User: A glycine just past the end of a helix, with no side chain to cover its backbone, marks this site on bacterial large ribosomal subunit protein uL18.

The target is: MSSKTLSSRKRVHRRIRKKISGTATRPRLSVYRSNKSIYAQLINDETATTLVAACLKEVEVSGSKIDQARAVGRALATKAMEAGITTVVFDRSGYIYHGRVKALAEGARGERKEDGTNELLQF

The starting nanobody is: QLQLVESGGGLVQAGGSLRLSCTASGSTNRMGWFRQGPGKEREFVAVIRLDNGNTYYVDSVKGRFTISRDNAKNTLYLQMNSLKSEDTAVYYCAAILISGGSIHKYWGKGTRVTVSS

Backbone model:
């Protein structure tokens, strides 16, 4: 990622953060993506702490980077659900909502249920 | 201080049913059950959100176990049906507090469930 591209993403993320903040009851789902990796956190911005996190090392998925991202999203959501955290605010972190970022979000939602809610996290 | 007391454990034959109870001395919005089988780590079983009644279960107990709460008695229940030998464990009532940017879990002393074949 070039120096200018990284700076552009950071500017977009700063604008997102003006509108998006996480709390203990509705934490912020933040995504980080590099060429080789993807991971996600649930953040309480009131205390600047991470409640839950997941990364590629925790998942045993052989497949495309999209499949791996989806598995990371699902792993994050499972940990959250076990702690009784069901609703989050999604922060695309200055990335375009596409590819691995989109797949992670889809994995965190799980399957859509008959009543229109998600199997896992609601956002 | 939050105090949690479990009861209702015992010996039951496979296919049978058992209901665990947990009384809590304090207030918390999230309560659940965990279990520890012989030689195993403590594992998640079920959680309920008391403000909206939403529940979540580990896959291995879905359709067999039901978590519920009696608000009048401040009592958490775990109804366990179609029990299997792999359900043998010490079951712990848990209170989950999300406060100050951290997830805190408070445990009872546990109640033993033994499923015989």
């Amino acid at each position: 990622m070039s120096s200018k591209t990284l700076s552009s993403r950071k500017r977009v993320h700063r604008r997102i953060r003006k509108k998006i903040s996480g709390t203990a009851t509705r934490p912020r789902l933040s995504v980080y993506r590099s060429n080789k990796s993807i991971y996600a956190q649930l953040i309480n911005d009131e205390t600047a702490t991470t409640l839950v996190a997941a990364c590629l090392k925790e998942v045993e998925v052989s497949g495309s980077k999209i499949d791996q991202a989806r598995a990371v999203g699902r792993a994050l959501a499972t940990k959250a659900m076990e702690a009784g955290i069901t609703t989050v605010v999604f922060d695309r972190s200055g990335y375009i909502y596409h590819g691995r970022v989109k797949a992670l979000a889809e994995g965190a939602r799980g399957e859509r249920k008959e009543d229109g809610t998600n199997e896992l996290l609601q956002f | 201080q939050l105090q949690l007391v479990e009861s209702g454990g015992g010996l039951v034959q496979a296919g049978g049913s058992l209901r665990l109870s947990c009384t809590a001395s304090g207030s918390t919005n999230r309560m659940g059950w965990f279990r520890q089988g012989p030689g195993k780590e403590r594992e998640f079983v079920a959680v309920i959100r008391l403000d909206n009644g939403n529940t979540y279960y580990v896959d291995s107990v879905k359709g067999r176990f039901t978590i519920s709460r009696d608000n009048a008695k401040n009592t958490l229940y775990l109804q366990m049906n179609s029990l299997k030998s792999e359900d043998t464990a010490v079951y712990y009532c848990a209170a989950i507090l999300i406060s100050g940017g951290s997830i805190h879990k408070y445990w009872g002393k546990g109640t033993r469930v033994t499923v015989s074949s």

How do they meet?

Expert: Numbering sequentially along each chain, binder Arg30 and Arg49 lie against that glycine, target Gly84. Binder Phe44, Tyr56, Ile96 and Ile103 cover the helix end, Met81 to Ala83. All structures and effects on binding here are computed, not measured.

User: Is V47W with Y56L and I98V likely to strengthen binding?

Expert: No, it is predicted to weaken it greatly. Originally, binder Val47 grazes the helix end, Tyr56 rests on target Met81 and Glu82, and Ile98 meets target Ala24 and Ile85. The variant has no reliable placement, and no single swap can be blamed.

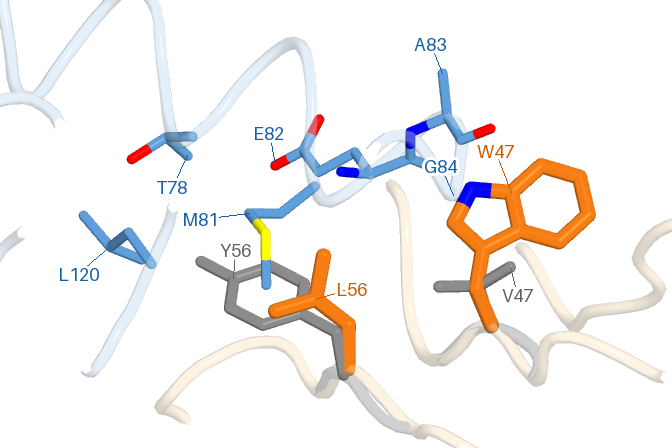
Y56L and V47W overlaid on the earlier pose near target Met81 and Glu82, with old side chains gray, new ones orange and target residues blue. Each close-up shows one of several predicted models, with close polar atoms joined by dashes; the discussion ignores those that don't recur across predictions.

User: Were the binder to carry V47Y and I103M, how would it fare?

Expert: Far worse than the start, by prediction. Binder Ile103 nestles against target Leu51 and Ala83, but the variant's contacts are uncertain. Flexible methionine may fit that patch poorly, or tyrosine may crowd the helix.

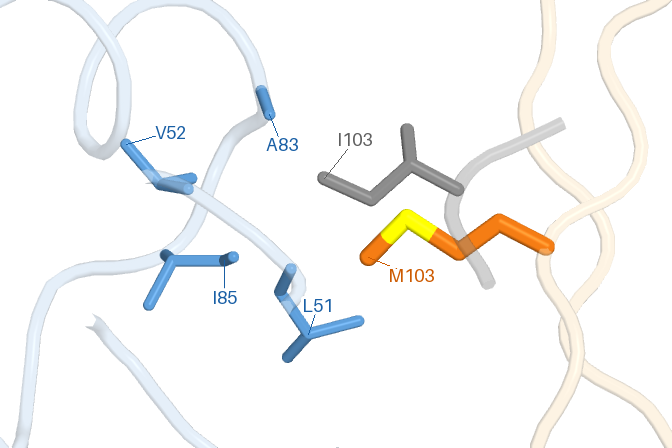
I103M overlaid on the earlier pose, near target Leu51 and Ala83.

User: Assuming R30F were built, would it beat the start?

Expert: Probably not; it is expected to fall far short. Binder Arg30 hydrogen-bonds to the backbone of target Gly84. Phenylalanine's side chain cannot, which may explain why no dependable pose emerges.

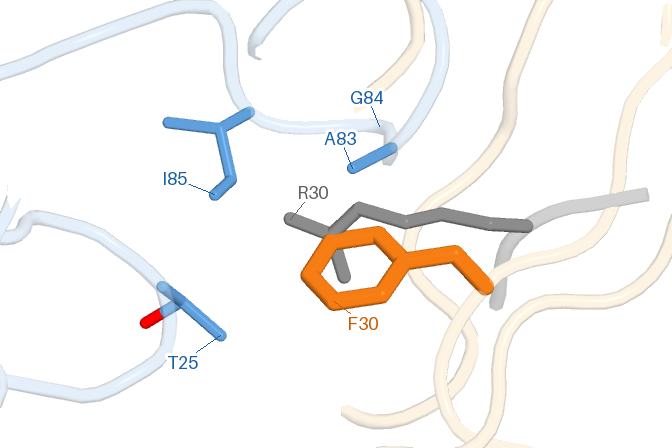
R30F beside target Ala83 and Gly84.

User: Does Y56M tend to improve or spoil binding?

Expert: It spoils predicted binding badly, leaving the pose unresolved. Binder Tyr56 lays a broad ring against target Met81 and Glu82, a surface that slender methionine probably cannot match.

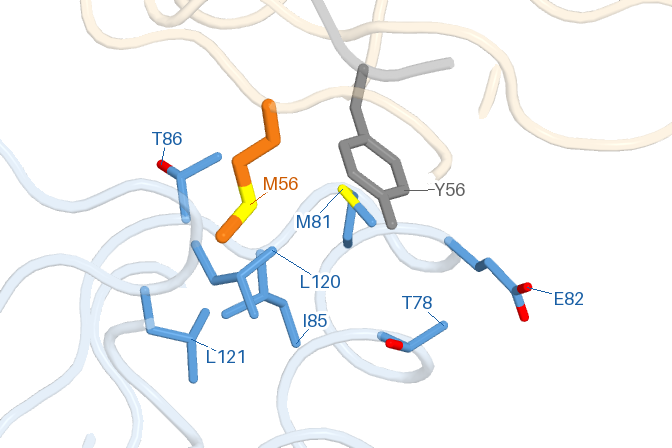
Y56M beside target Met81 and Glu82.

User: How's binding affected by R30Y, V47L and R49H?

Expert: Very negatively, as modelled. Besides enlarging binder Val47, this removes the arginines that hydrogen-bond to target Gly84 and Thr86. No trustworthy pose remains, and the swaps' effects cannot be separated.

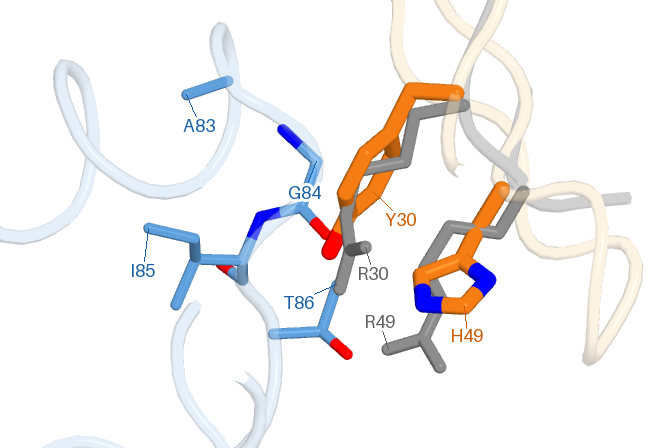
R30Y and R49H overlaid on the earlier pose, near target Gly84 and Thr86.

User: Judge the N54I variant: does binding drop?

Expert: No, predicted binding climbs, making this the best design so far. Binder Asn54 has no stable partner, whereas isoleucine brushes target Thr86. It may suit threonine's methyl group, though so light a touch explains little.

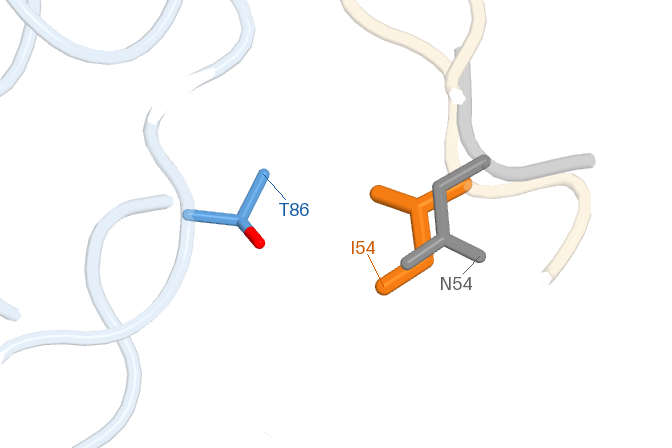
N54I beside target Thr86.

User: With N54I kept, is R49H likely to strengthen binding?

Expert: No, computed binding weakens sharply. Binder Arg49 lies against target Gly84 and hydrogen-bonds to Thr86. Histidine bonds to the Gly84 backbone instead, so losing the hold on Thr86 may be the cost.

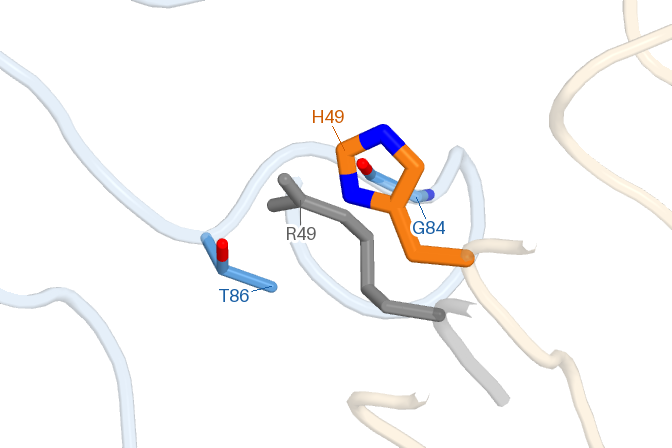
R49H beside target Gly84 and Thr86.

User: How would a binder carrying R30F and I103G fare?

Expert: Much worse than the best design so far, the prediction suggests, with no clear docking. R30F is already harmful alone, and glycine also strips away the side chain covering target Leu51 and Ala83.

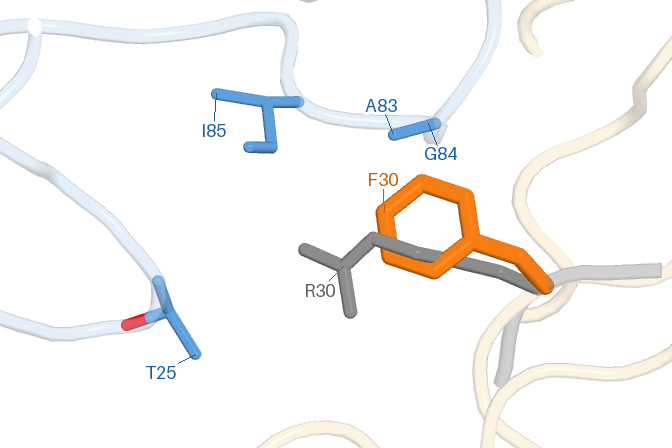
R30F overlaid on the earlier pose, near target Ala83 and Gly84.

User: Would a variant with R49M, Y56Q and G101S beat the best design so far?

Expert: Probably not; it is predicted to trail far behind. Methionine cannot replace arginine's bond to target Thr86, and glutamine lacks the ring now resting on target Met81, Glu82 and Leu120. With the pose uncertain, so is the fate of binder Gly101's backbone bond to target Thr49.

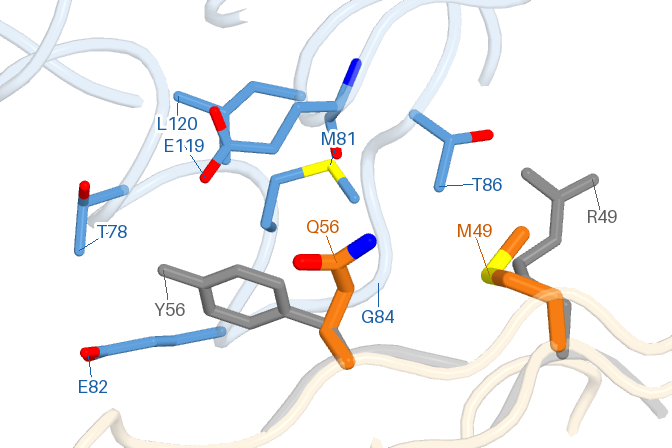
Y56Q and R49M overlaid on the earlier pose, near target Met81 and Thr86.

User: Does Y56M improve or spoil binding with binder Ile54 present?

Expert: It is again expected to spoil it severely, with no settled pose. Ile54 apparently cannot compensate for losing the ring against target Met81, Glu82 and Leu120.

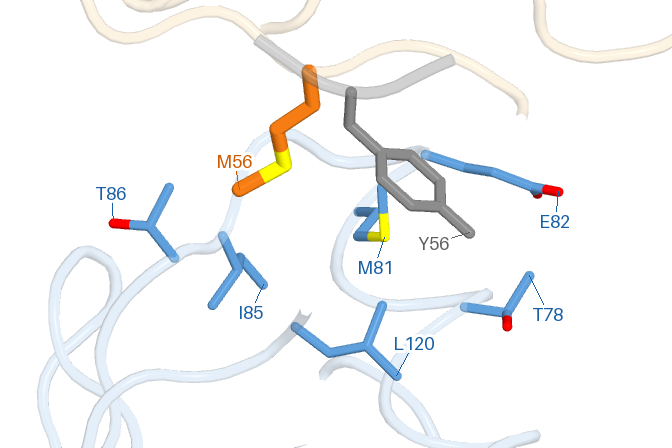
Y56M beside target Met81, Glu82 and Leu120.

User: How's binding affected by V47K and I54Y?

Expert: Very negatively, in the prediction. Binder Val47 and Ile54 only skim the target, so lost contacts hardly explain it. Burying lysine's charge by the helix could be costly, but no reliable structure confirms that.

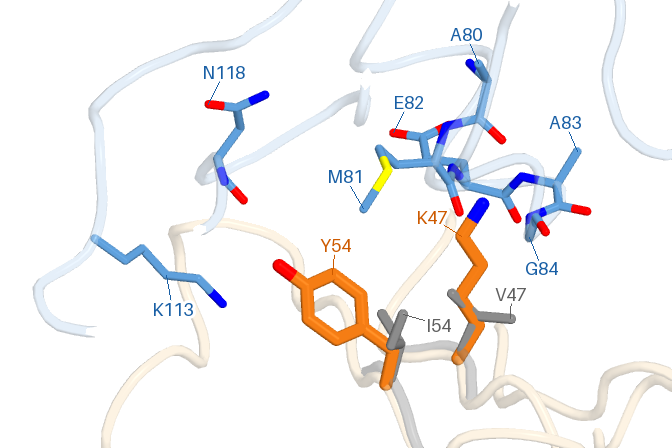
V47K and I54Y overlaid on the earlier pose, near target Glu82 and Asn118.

User: Judge R49M with Y56V: does binding drop?

Expert: Yes, modelled binding drops steeply, and the placement becomes doubtful. Methionine lacks a polar tip for target Thr86, while valine is probably too short to span target Met81, Glu82 and Leu120.

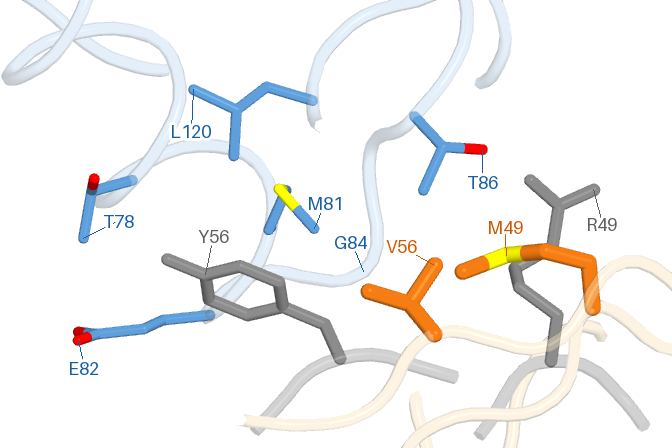
Y56V and R49M beside target Met81, Glu82 and Thr86.

User: Is R30N with G101E likely to strengthen binding?

Expert: Yes, a gain is predicted, and both swaps carry forward. Binder Asn30 bonds to the backbone of target Ala83 instead of Gly84. Binder Glu101 leans on target Thr47, replacing glycine's bond to Thr49. Meanwhile, binder Val47 settles against target Glu82, and the binder's Gly100 backbone bonds to target Asn44 and Thr47. The gain may come from this wider adjustment; neither swap is isolated.

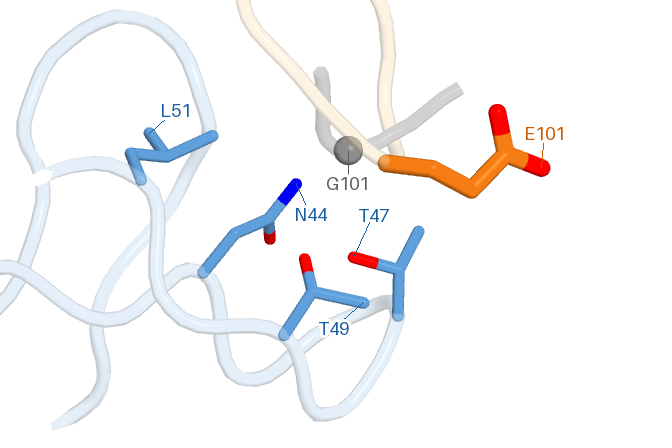
G101E beside target Asn44, Thr47 and Thr49.

User: Were that design to carry I54F and Y56D, how would it fare?

Expert: Likely far worse, with no convincing computed pose. Aspartate replaces the binder's Tyr56 ring with a negative charge that target Glu82 may repel. Phenylalanine's effect near target Thr86 is unclear.

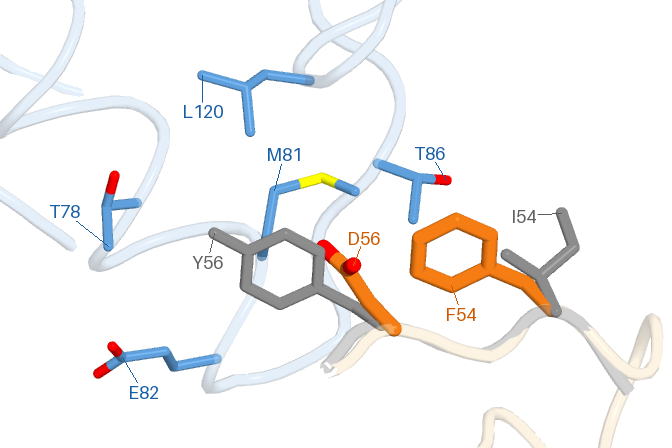
Y56D and I54F overlaid on the earlier pose, near target Glu82 and Thr86.

User: If R49Q were built, would it beat the best design so far?

Expert: Probably not; predicted binding falls far short. Glutamine keeps the bond to target Thr86 but loses arginine's contact with Gly84. Although binder Asn30 now meets target Gly84 and binder Ile98 reaches target Leu51, position 49 may itself need to engage both Gly84 and Thr86.

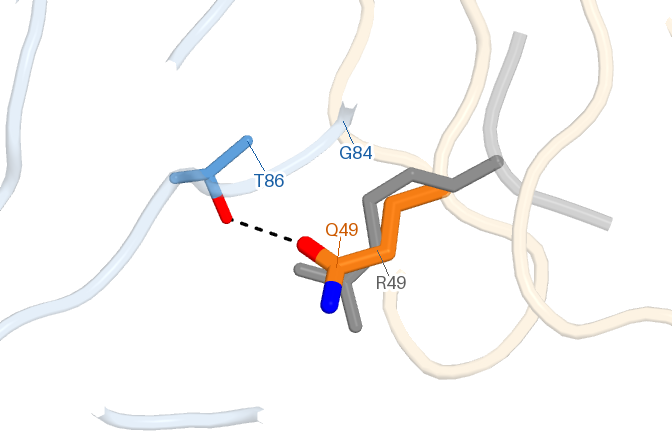
R49Q beside target Gly84 and Thr86.

User: Do V47T, R49N and K105Y together improve or spoil binding?

Expert: They improve predicted binding, and all are kept. Binder Thr47, shaped like valine but bearing a hydroxyl, stays against target Glu82 and adds a bond to the Met81 backbone. Binder Asn49 reverses arginine's roles, bonding to the target's Gly84 backbone and resting on Thr86. Binder Tyr105 grazes target Glu82 and Ala83, where lysine has no lasting contact. Binder Asn30 and Asn52 also gain bonds to target Gly84 and Thr86, respectively. The credit belongs to the combination.

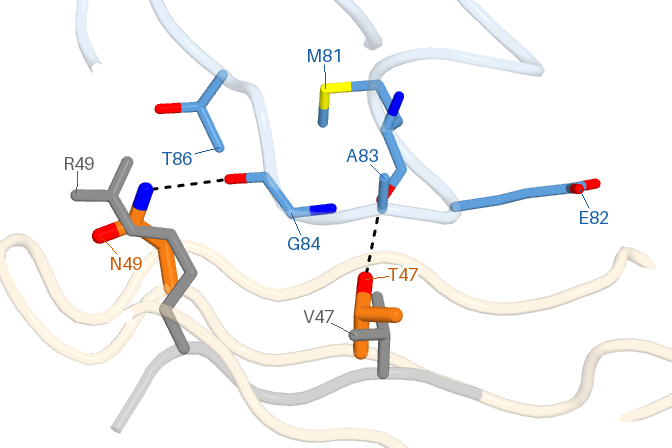
V47T and R49N beside target Met81, Gly84 and Thr86.

User: Which design ranks highest overall?

Expert: The one combining R30N, V47T, R49N, N54I, G101E and K105Y, predicted to bind far better than the start: QLQLVESGGGLVQAGGSLRLSCTASGSTNNMGWFRQGPGKEREFVATINLDNGITYYVDSVKGRFTISRDNAKNTLYLQMNSLKSEDTAVYYCAAILISGESIHYYWGKGTRVTVSS

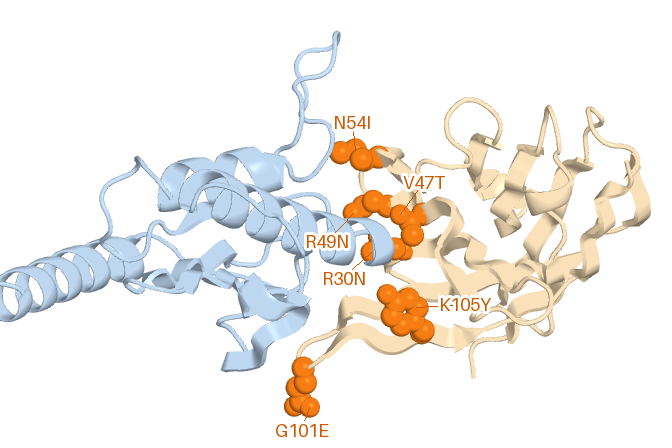
The final complex, with the target pale blue, the binder pale orange and side chains differing from the start as orange spheres.

User: What does this target want from a binder?

Expert: The predictions favor hydrogen bonds to the target backbone at Met81, Ala83 and Gly84, supplied by compact polar binder residues: Thr47, Asn30 and Asn49. Binder position 49 fares best engaging both target Gly84 and Thr86, with binder Asn52 and Ile54 also meeting that threonine.

Around this center, they favor binder rings, Phe44 and especially Tyr56, against the helix, and the branched hydrophobic Ile96, Ile98 and Ile103 over target Ala24, Leu51, Ala83 and Ile85. The binder's Gly100 backbone and Glu101 hold the edge near target Thr49.

They argue against losing the Tyr56 ring, phenylalanine at binder position 30, and histidine or glutamine at 49. Larger residues at 47 and replacements for Ile103 also look risky, though those appear only alongside other swaps.